Biochemist: The target is the Rieske iron-sulfur subunit of a bacterial cytochrome bc1 complex: MPERPTTPSAPSRRTVLGLAGAGSTAALTACAADAPPSTGGGPAPAASGPVDAGALEDLPVGSAVKFDRDDVQAVVSRPDPDTVVAFSPVCPHQGCMVAPQEELYVCPCHSSQFDLTTGEVLAGPAESGLEPYPASVADGRILLG

The starting design is a 65-residue minibinder: SRELMWVKFYIRFLRAVRRKAGRPLNAERKRTILRRARELFDKYLAGASEEDFERDVDEVVREIA

The two are predicted to dock like this:
Amino acid sequence: MPERPTTPSAPSRRTVLGLAGAGSTAALTACAADAPPSTGGGPAPAASGPVDAGALEDLPVGSAVKFDRDDVQAVVSRPDPDTVVAFSPVCPHQGCMVAPQEELYVCPCHSSQFDLTTGEVLAGPAESGLEPYPASVADGRILLG
Amino acid sequence: SRELMWVKFYIRFLRAVRRKAGRPLNAERKRTILRRARELFDKYLAGASEEDFERDVDEVVREIA
């Protein structure tokens, strides 16, 4: 059978950005978009600010890289000279980690394929796109988080 | 399979549009290219010509200009 298996899709886990409960302070609620988890390797990652993922010039325009360091997992593409776009590498099908391959992010487990820039699914069994991950460029550096 | 042919078509179409566009393919432009490629794919499954391909590419290049 040359056809690919279909993939059932339960409700997604797209609500990953939780607001921290009332942690130590009410100020955390005011900054709630960065809700810290309880603990993870000492200081809360959100309280530390964005992670420096490397020099922008080391990522060629049109290409992408996987970043897995400092409690940050992301795939990052550079669609034009001045911007980067990042996504969680977690495949929405069964949670395998995608990696860049030519023009696509590809899940190694069942070959789901996603667009480097938009994160949209191009081929299943995944039925939804990759979750966006905050990314920016400052002073020639790629910042994640 | 249809999915394999779709992905191959999309990559070919994307590369052709990028080559002719002469400008960066930011997220907005990429969404347009992806949408148009999806709309066009069935025509290519049905046997659209190389002339149709070049015309469709030129049209999308103008759309994202």

How does it sit?

Structural biologist: Two helices and their connecting loop lie against a largely acidic patch of target loops and strands. The binder's Trp6, Tyr10 and Leu34 gather around the target's Leu122, while its arginines and Lys30 pair with the target's Glu102, Glu103, Asp115 and Glu120. All the structures and binding outcomes here come from computation, not measurement.

Biochemist: The first mutant changes leucine 4 to tyrosine, at a first-helix position with no steady target contact. Is predicted binding lower or higher?

Structural biologist: Neither; it is essentially the same. Tyrosine finds no lasting partner either, so its ring probably has little to contribute. The starting design remains our reference, the best so far.

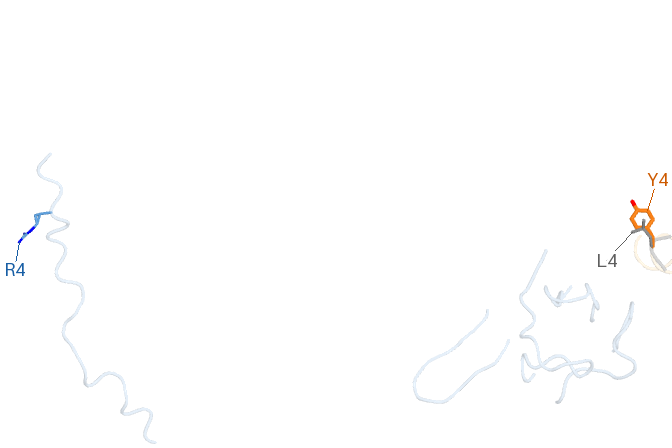
Leucine 4 to tyrosine near the target's Arg4, with the old side chain gray, the new one orange and target residues blue. These views use one predicted model apiece and draw its polar contacts as dashes; some don't hold up in repeat predictions, and the text doesn't count them.

Biochemist: Next come tyrosine 10 to methionine and lysine 30 to asparagine. Tyr10 hydrogen-bonds to the target's Asp115 and touches Leu122; Lys30 salt-bridges to Asp115, hydrogen-bonds to Thr117 and rests against Thr118. Is binding predicted to be stronger than the reference's?

Structural biologist: No, it weakens greatly, and the mutant cannot be placed reliably. Methionine lacks the hydroxyl and asparagine the charge, so Asp115 may lose both partners, though I cannot divide the blame.

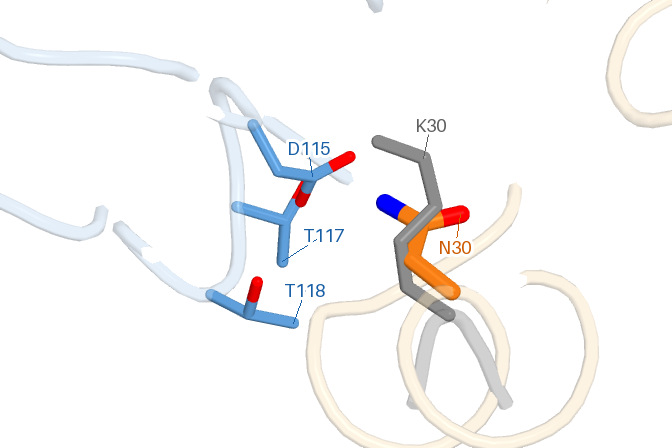
Lysine 30 to asparagine, laid onto the earlier pose, with the target's Asp115, Thr117 and Thr118.

Biochemist: Arg15 forms salt bridges with the target's Glu102 and Glu103. Which way does predicted affinity move with arginine 15 to methionine?

Structural biologist: Sharply downward. Met15 holds no steady contact, and the binder's Pro24 leaves the target's Pro81. A long neutral chain apparently cannot replace a positive charge beside two carboxylates.

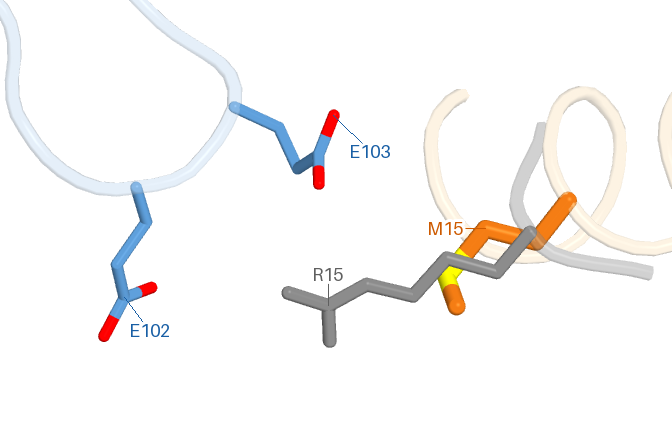
Arginine 15 to methionine, with the target's Glu102 and Glu103.

Biochemist: Now glutamate 3 to glutamine, with leucine 4 to asparagine. Glu3 lies against the target's Ala123 and hydrogen-bonds to the Gly124 backbone; Leu4 has no regular partner. Is modelled binding lower or higher?

Structural biologist: Higher, and this becomes the reference. Gln3 keeps the same contacts and Asn4 adds none, so contacts don't explain the gain. Removing a negative charge near an acidic surface might help, but neither mutation is tested alone.

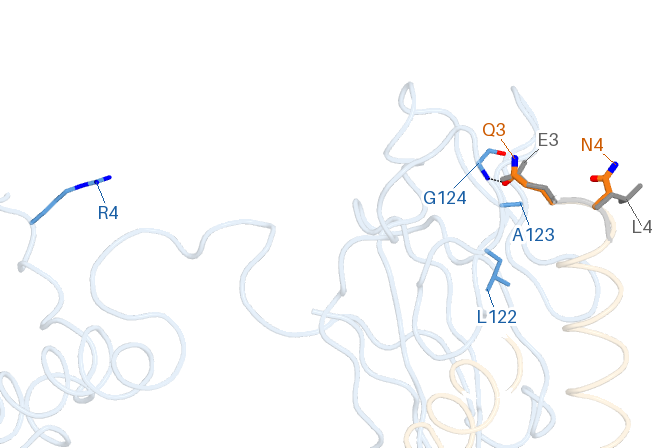
Glutamate 3 to glutamine and leucine 4 to asparagine, with the target's Arg4, Leu122, Ala123 and Gly124.

Biochemist: In this reference, the loop's Pro24 nestles against the target's Val61, Asp80 and Pro81. Does proline 24 to glutamine strengthen predicted binding?

Structural biologist: No, it weakens it. Gln24 retains only Asp80, although the binder's Val7 picks up the target's Leu104. Proline's compact ring probably fits better here and steadies the loop.

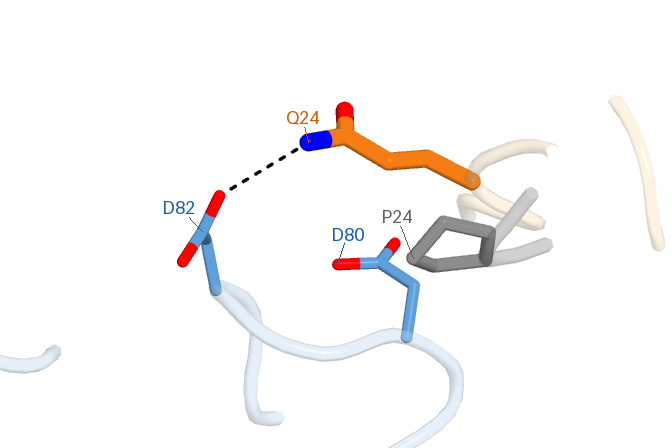
Proline 24 to glutamine, with the old binder laid onto the new pose, beside the target's Asp80 and Asp82.

Biochemist: Where does computed affinity go with tyrosine 10 to isoleucine alone, at the position touching the target's Asp115 and Leu122?

Structural biologist: A long way down. The binder adopts a different pose, with Ile10 against the target's Gln113. Tyrosine's reach and hydroxyl seem to help fix the orientation, and isoleucine offers neither.

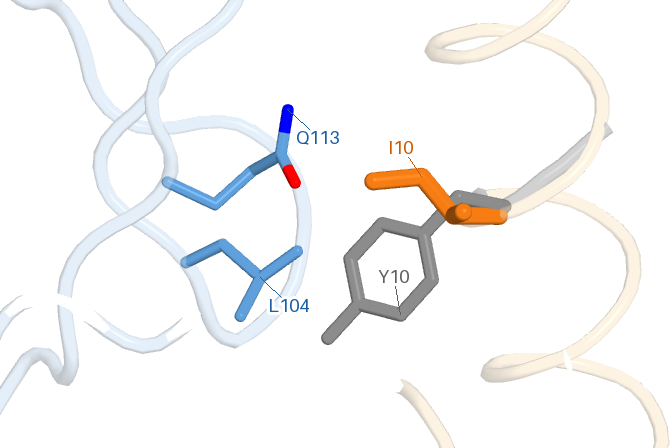
Tyrosine 10 to isoleucine, with the old binder laid onto the new pose, beside the target's Leu104 and Gln113.

Biochemist: Take leucine 25 to phenylalanine with arginine 38 to valine. Leu25 grazes the target's Pro79 and Asp80; Arg38 salt-bridges to Glu120 and hydrogen-bonds to the Val121 backbone. Is predicted binding lower or higher?

Structural biologist: Much lower, with no dependable pose. Valine can make neither of arginine's polar interactions, but a bulky ring could also disturb the loop, so either mutation may be responsible.

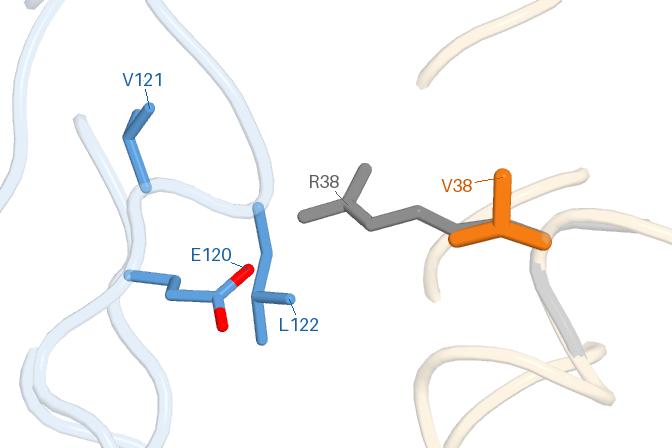
Arginine 38 to valine, laid onto the earlier pose, with the target's Glu120, Val121 and Leu122.

Biochemist: Gln3 still meets the target's Ala123 and Gly124. Is glutamine 3 to tyrosine expected to bind more strongly than the reference?

Structural biologist: No, far more weakly, and its placement is uncertain. Glutamate and glutamine both reach that backbone with slender, flexible chains; a rigid ring may not fit.

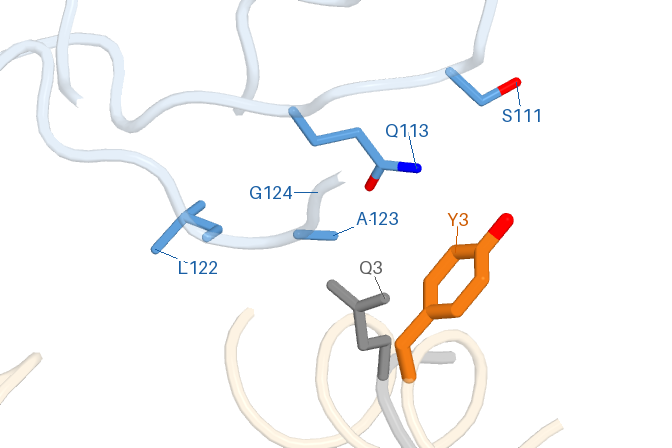
Glutamine 3 to tyrosine, with target residues including Leu122, Ala123 and Gly124.

Biochemist: Val7 sits against the target's Gln113. In which direction does valine 7 to threonine move predicted affinity?

Structural biologist: Downward. Thr7 adds a hydrogen bond to Gln113, and Tyr10 reaches the target's Leu104. However, Trp6 loses its packing on Leu122, and Arg15 its salt bridge to Glu102. The new bond seems to come at the expense of the helix's overall seating.

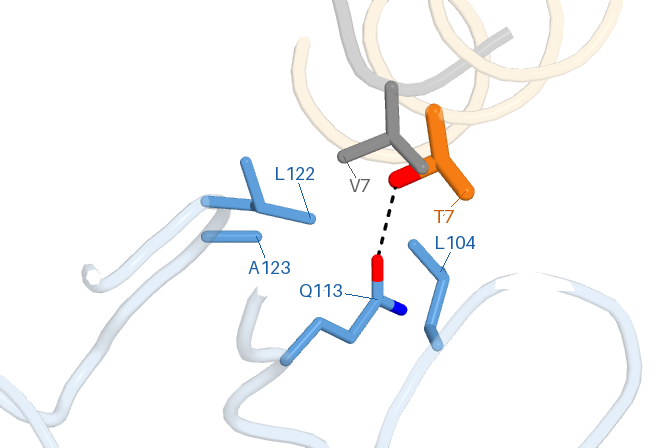
Valine 7 to threonine, with the target's Leu104, Gln113, Leu122 and Ala123.

Biochemist: And with valine 7 to tyrosine, at that same spot by the target's Gln113, is modelled binding lower or higher?

Structural biologist: Far lower, and no convincing pose emerges. The ring is probably too large for this space. Since the similarly sized threonine also loses ground, both size and nonpolar character seem to matter.

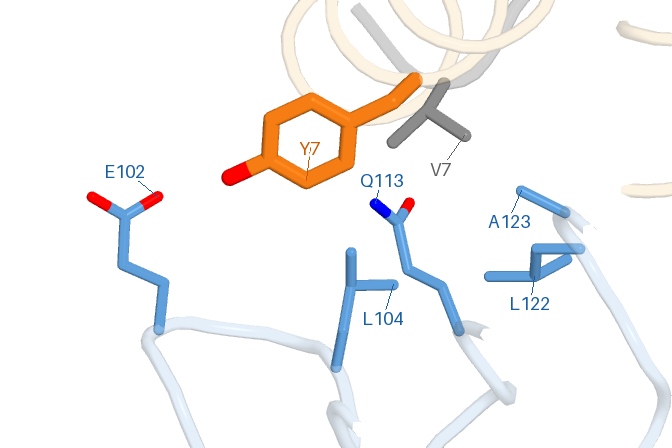
Valine 7 to tyrosine, with target residues including Leu104, Gln113 and Leu122.

Biochemist: Leu25 only brushes the target's Pro79 and Asp80. Does leucine 25 to isoleucine give stronger predicted binding?

Structural biologist: Yes, and it is carried forward. Ile25 just skims Pro79, which hardly explains the gain, but Val7 now also meets the target's Leu122. Branching nearer the backbone may adjust the loop and how the helices settle.

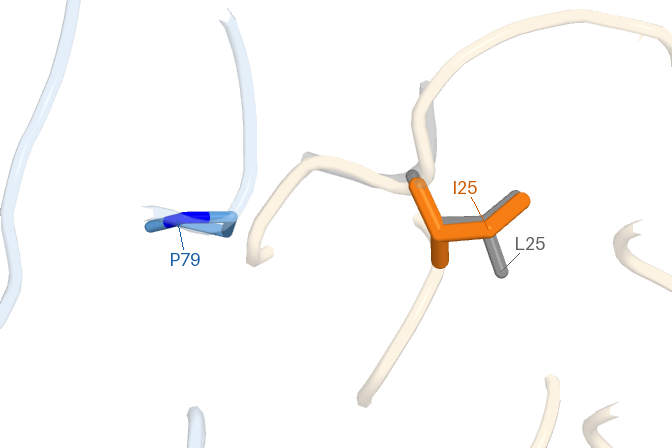
Leucine 25 to isoleucine, with the old binder laid onto the new pose, beside the target's Pro79.

Biochemist: Next are tyrosine 10 to leucine and arginine 38 to leucine. Tyr10 engages the target's Asp115 and Leu122, and Arg38 its Glu120 and Val121. Which way does expected affinity move?

Structural biologist: Steeply downward, without a trustworthy pose. Leucine side chains cannot hydrogen-bond to either acidic site. That fits the earlier isoleucine result at position 10, but leaves Arg38's own contribution unresolved.

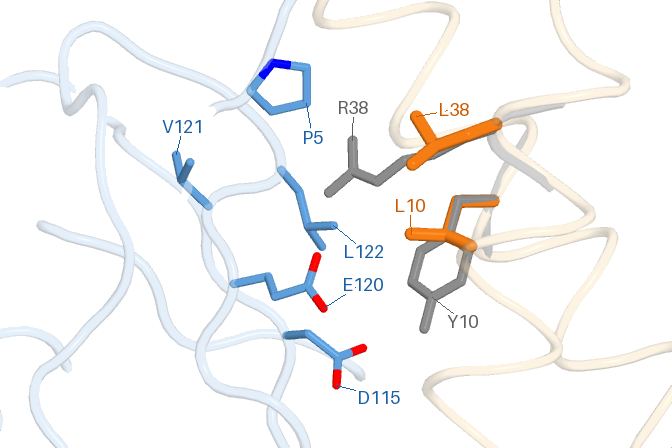
Tyrosine 10 to leucine and arginine 38 to leucine, laid onto the earlier pose, with target residues including Asp115, Glu120 and Leu122.

Biochemist: Consider tryptophan 6 to phenylalanine with isoleucine 25 to leucine. Trp6 lies on the target's Leu122 and hydrogen-bonds to its backbone; Ile25 lightly touches Pro79. Is predicted binding lower or higher?

Structural biologist: Much lower. The pose shifts, Phe6 scarcely reaches Leu122, and Leu25 grazes Pro79 and Asp80. Lys30 stops packing against Asp115, while the binder's Val7 and Arg31 gain the target's Leu104 and Thr118, respectively. Phenylalanine lacks the indole NH, a plausible cost, but this mutant also undoes the previous gain.

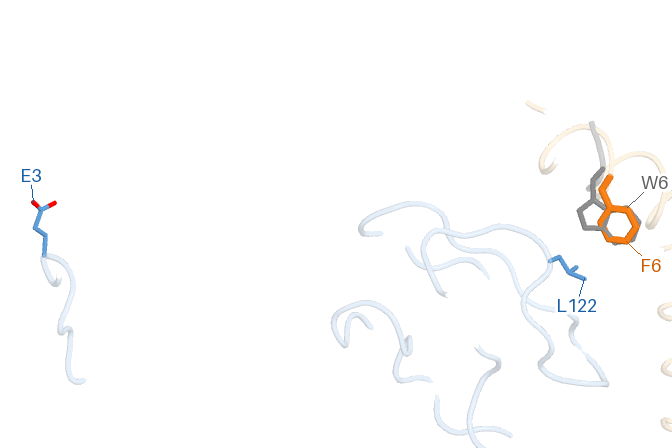
Tryptophan 6 to phenylalanine, with the target's Glu3 and Leu122.

Biochemist: The binder's Leu14 rests against the target's Glu103. Does leucine 14 to lysine bring stronger computed binding?

Structural biologist: No, it is far weaker. Lys14 does salt-bridge to Glu103, and Arg31 gains Thr118. But Arg15 loses its bridge to Glu102, Val7 leaves Gln113, and Lys30 no longer packs against Asp115. The binder's Arg15 and Arg18 already pair with Glu103, so another positive charge may crowd them.

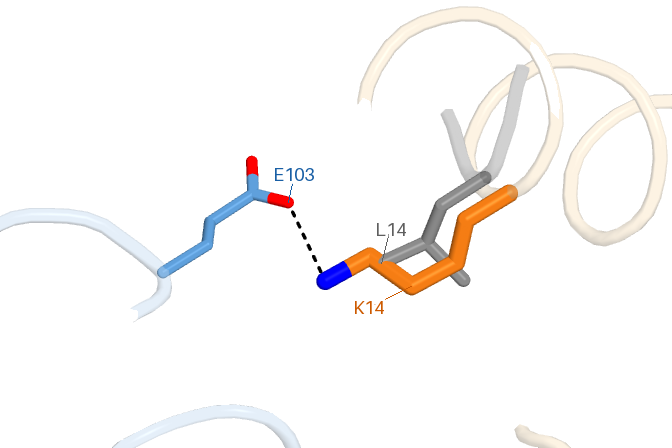
Leucine 14 to lysine, with the target's Glu103.

Biochemist: Ala27, in the second helix, hardly reaches the target's Thr117. Where does predicted affinity go with alanine 27 to leucine?

Structural biologist: Upward, making this the new reference. Leu27 covers both Thr117 and Thr118, although Val7 loses Gln113. The longer side chain probably fills spare room against the threonines' nonpolar surfaces.

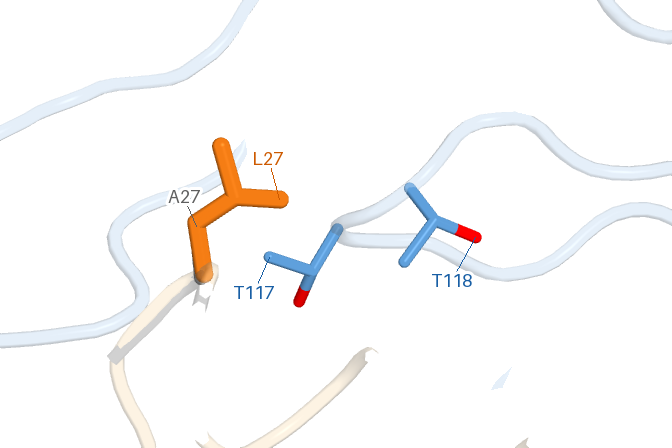
Alanine 27 to leucine, with the target's Thr117 and Thr118.

Biochemist: What about valine 7 to alanine with arginine 18 to serine? Val7 now contacts the target's Leu122, and Arg18 salt-bridges to Glu103. Is modelled binding lower or higher?

Structural biologist: Far lower, with no reliable placement. Shortening these side chains presumably sacrifices both nonpolar packing and a charge pair, in unknown proportions.

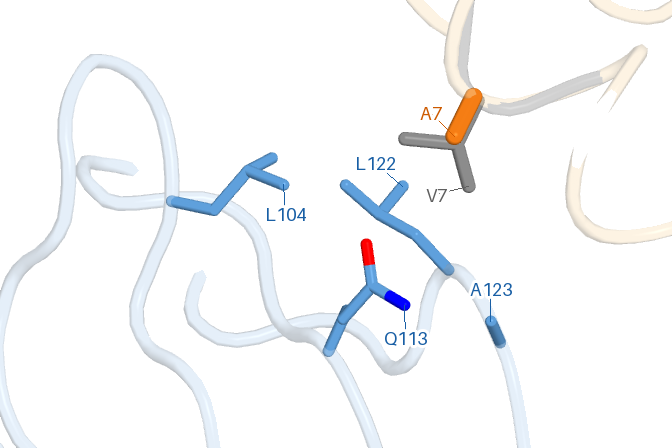
Valine 7 to alanine, laid onto the earlier pose, with the target's Leu104, Gln113, Leu122 and Ala123.

Biochemist: Which design is best overall?

Structural biologist: The one carrying Gln3, Asn4, Ile25 and Leu27. It is predicted to bind far better than the start, with a confidently modelled interface: SRQNMWVKFYIRFLRAVRRKAGRPINLERKRTILRRARELFDKYLAGASEEDFERDVDEVVREIA

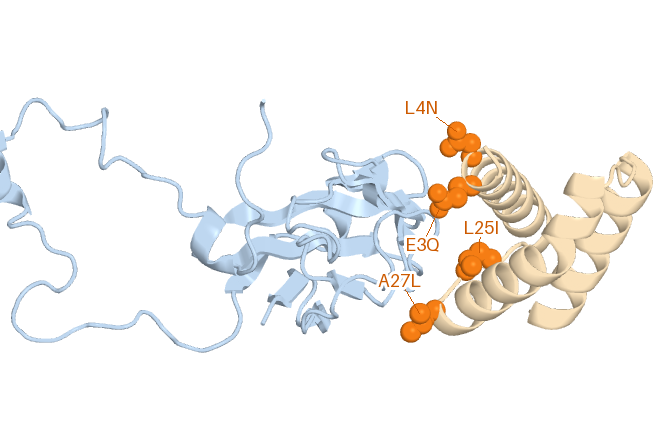
The final complex, with the target pale blue, the binder pale orange and side chains that differ from the start as orange spheres.

Biochemist: So what does this target want from a binder?

Structural biologist: The predictions favor a nonpolar cluster around the target's Leu122, flanked by positive charges. The binder's Trp6 and Tyr10 combine ring packing with hydrogen bonds, to the Leu122 backbone and Asp115 respectively, while compact Val7 and Leu34 complete the cluster. Arg15 and Arg18 serve the target's Glu102 and Glu103 patch, Lys30 its Asp115, and Arg38 its Glu120. Single mutations support Val7, Tyr10 and Arg15; the case for the others rests on contacts or paired mutations.

At the edges, the predictions prefer a slender polar chain at binder position 3, proline at 24, isoleucine at 25 and leucine at 27, against the target's threonines. They argue against large rings at 3 or 7, threonine at 7, lysine at 14, and replacing Tyr10 or Arg15 with purely nonpolar side chains. An added hydrogen bond or salt bridge is not favored when it unsettles the contacts already there.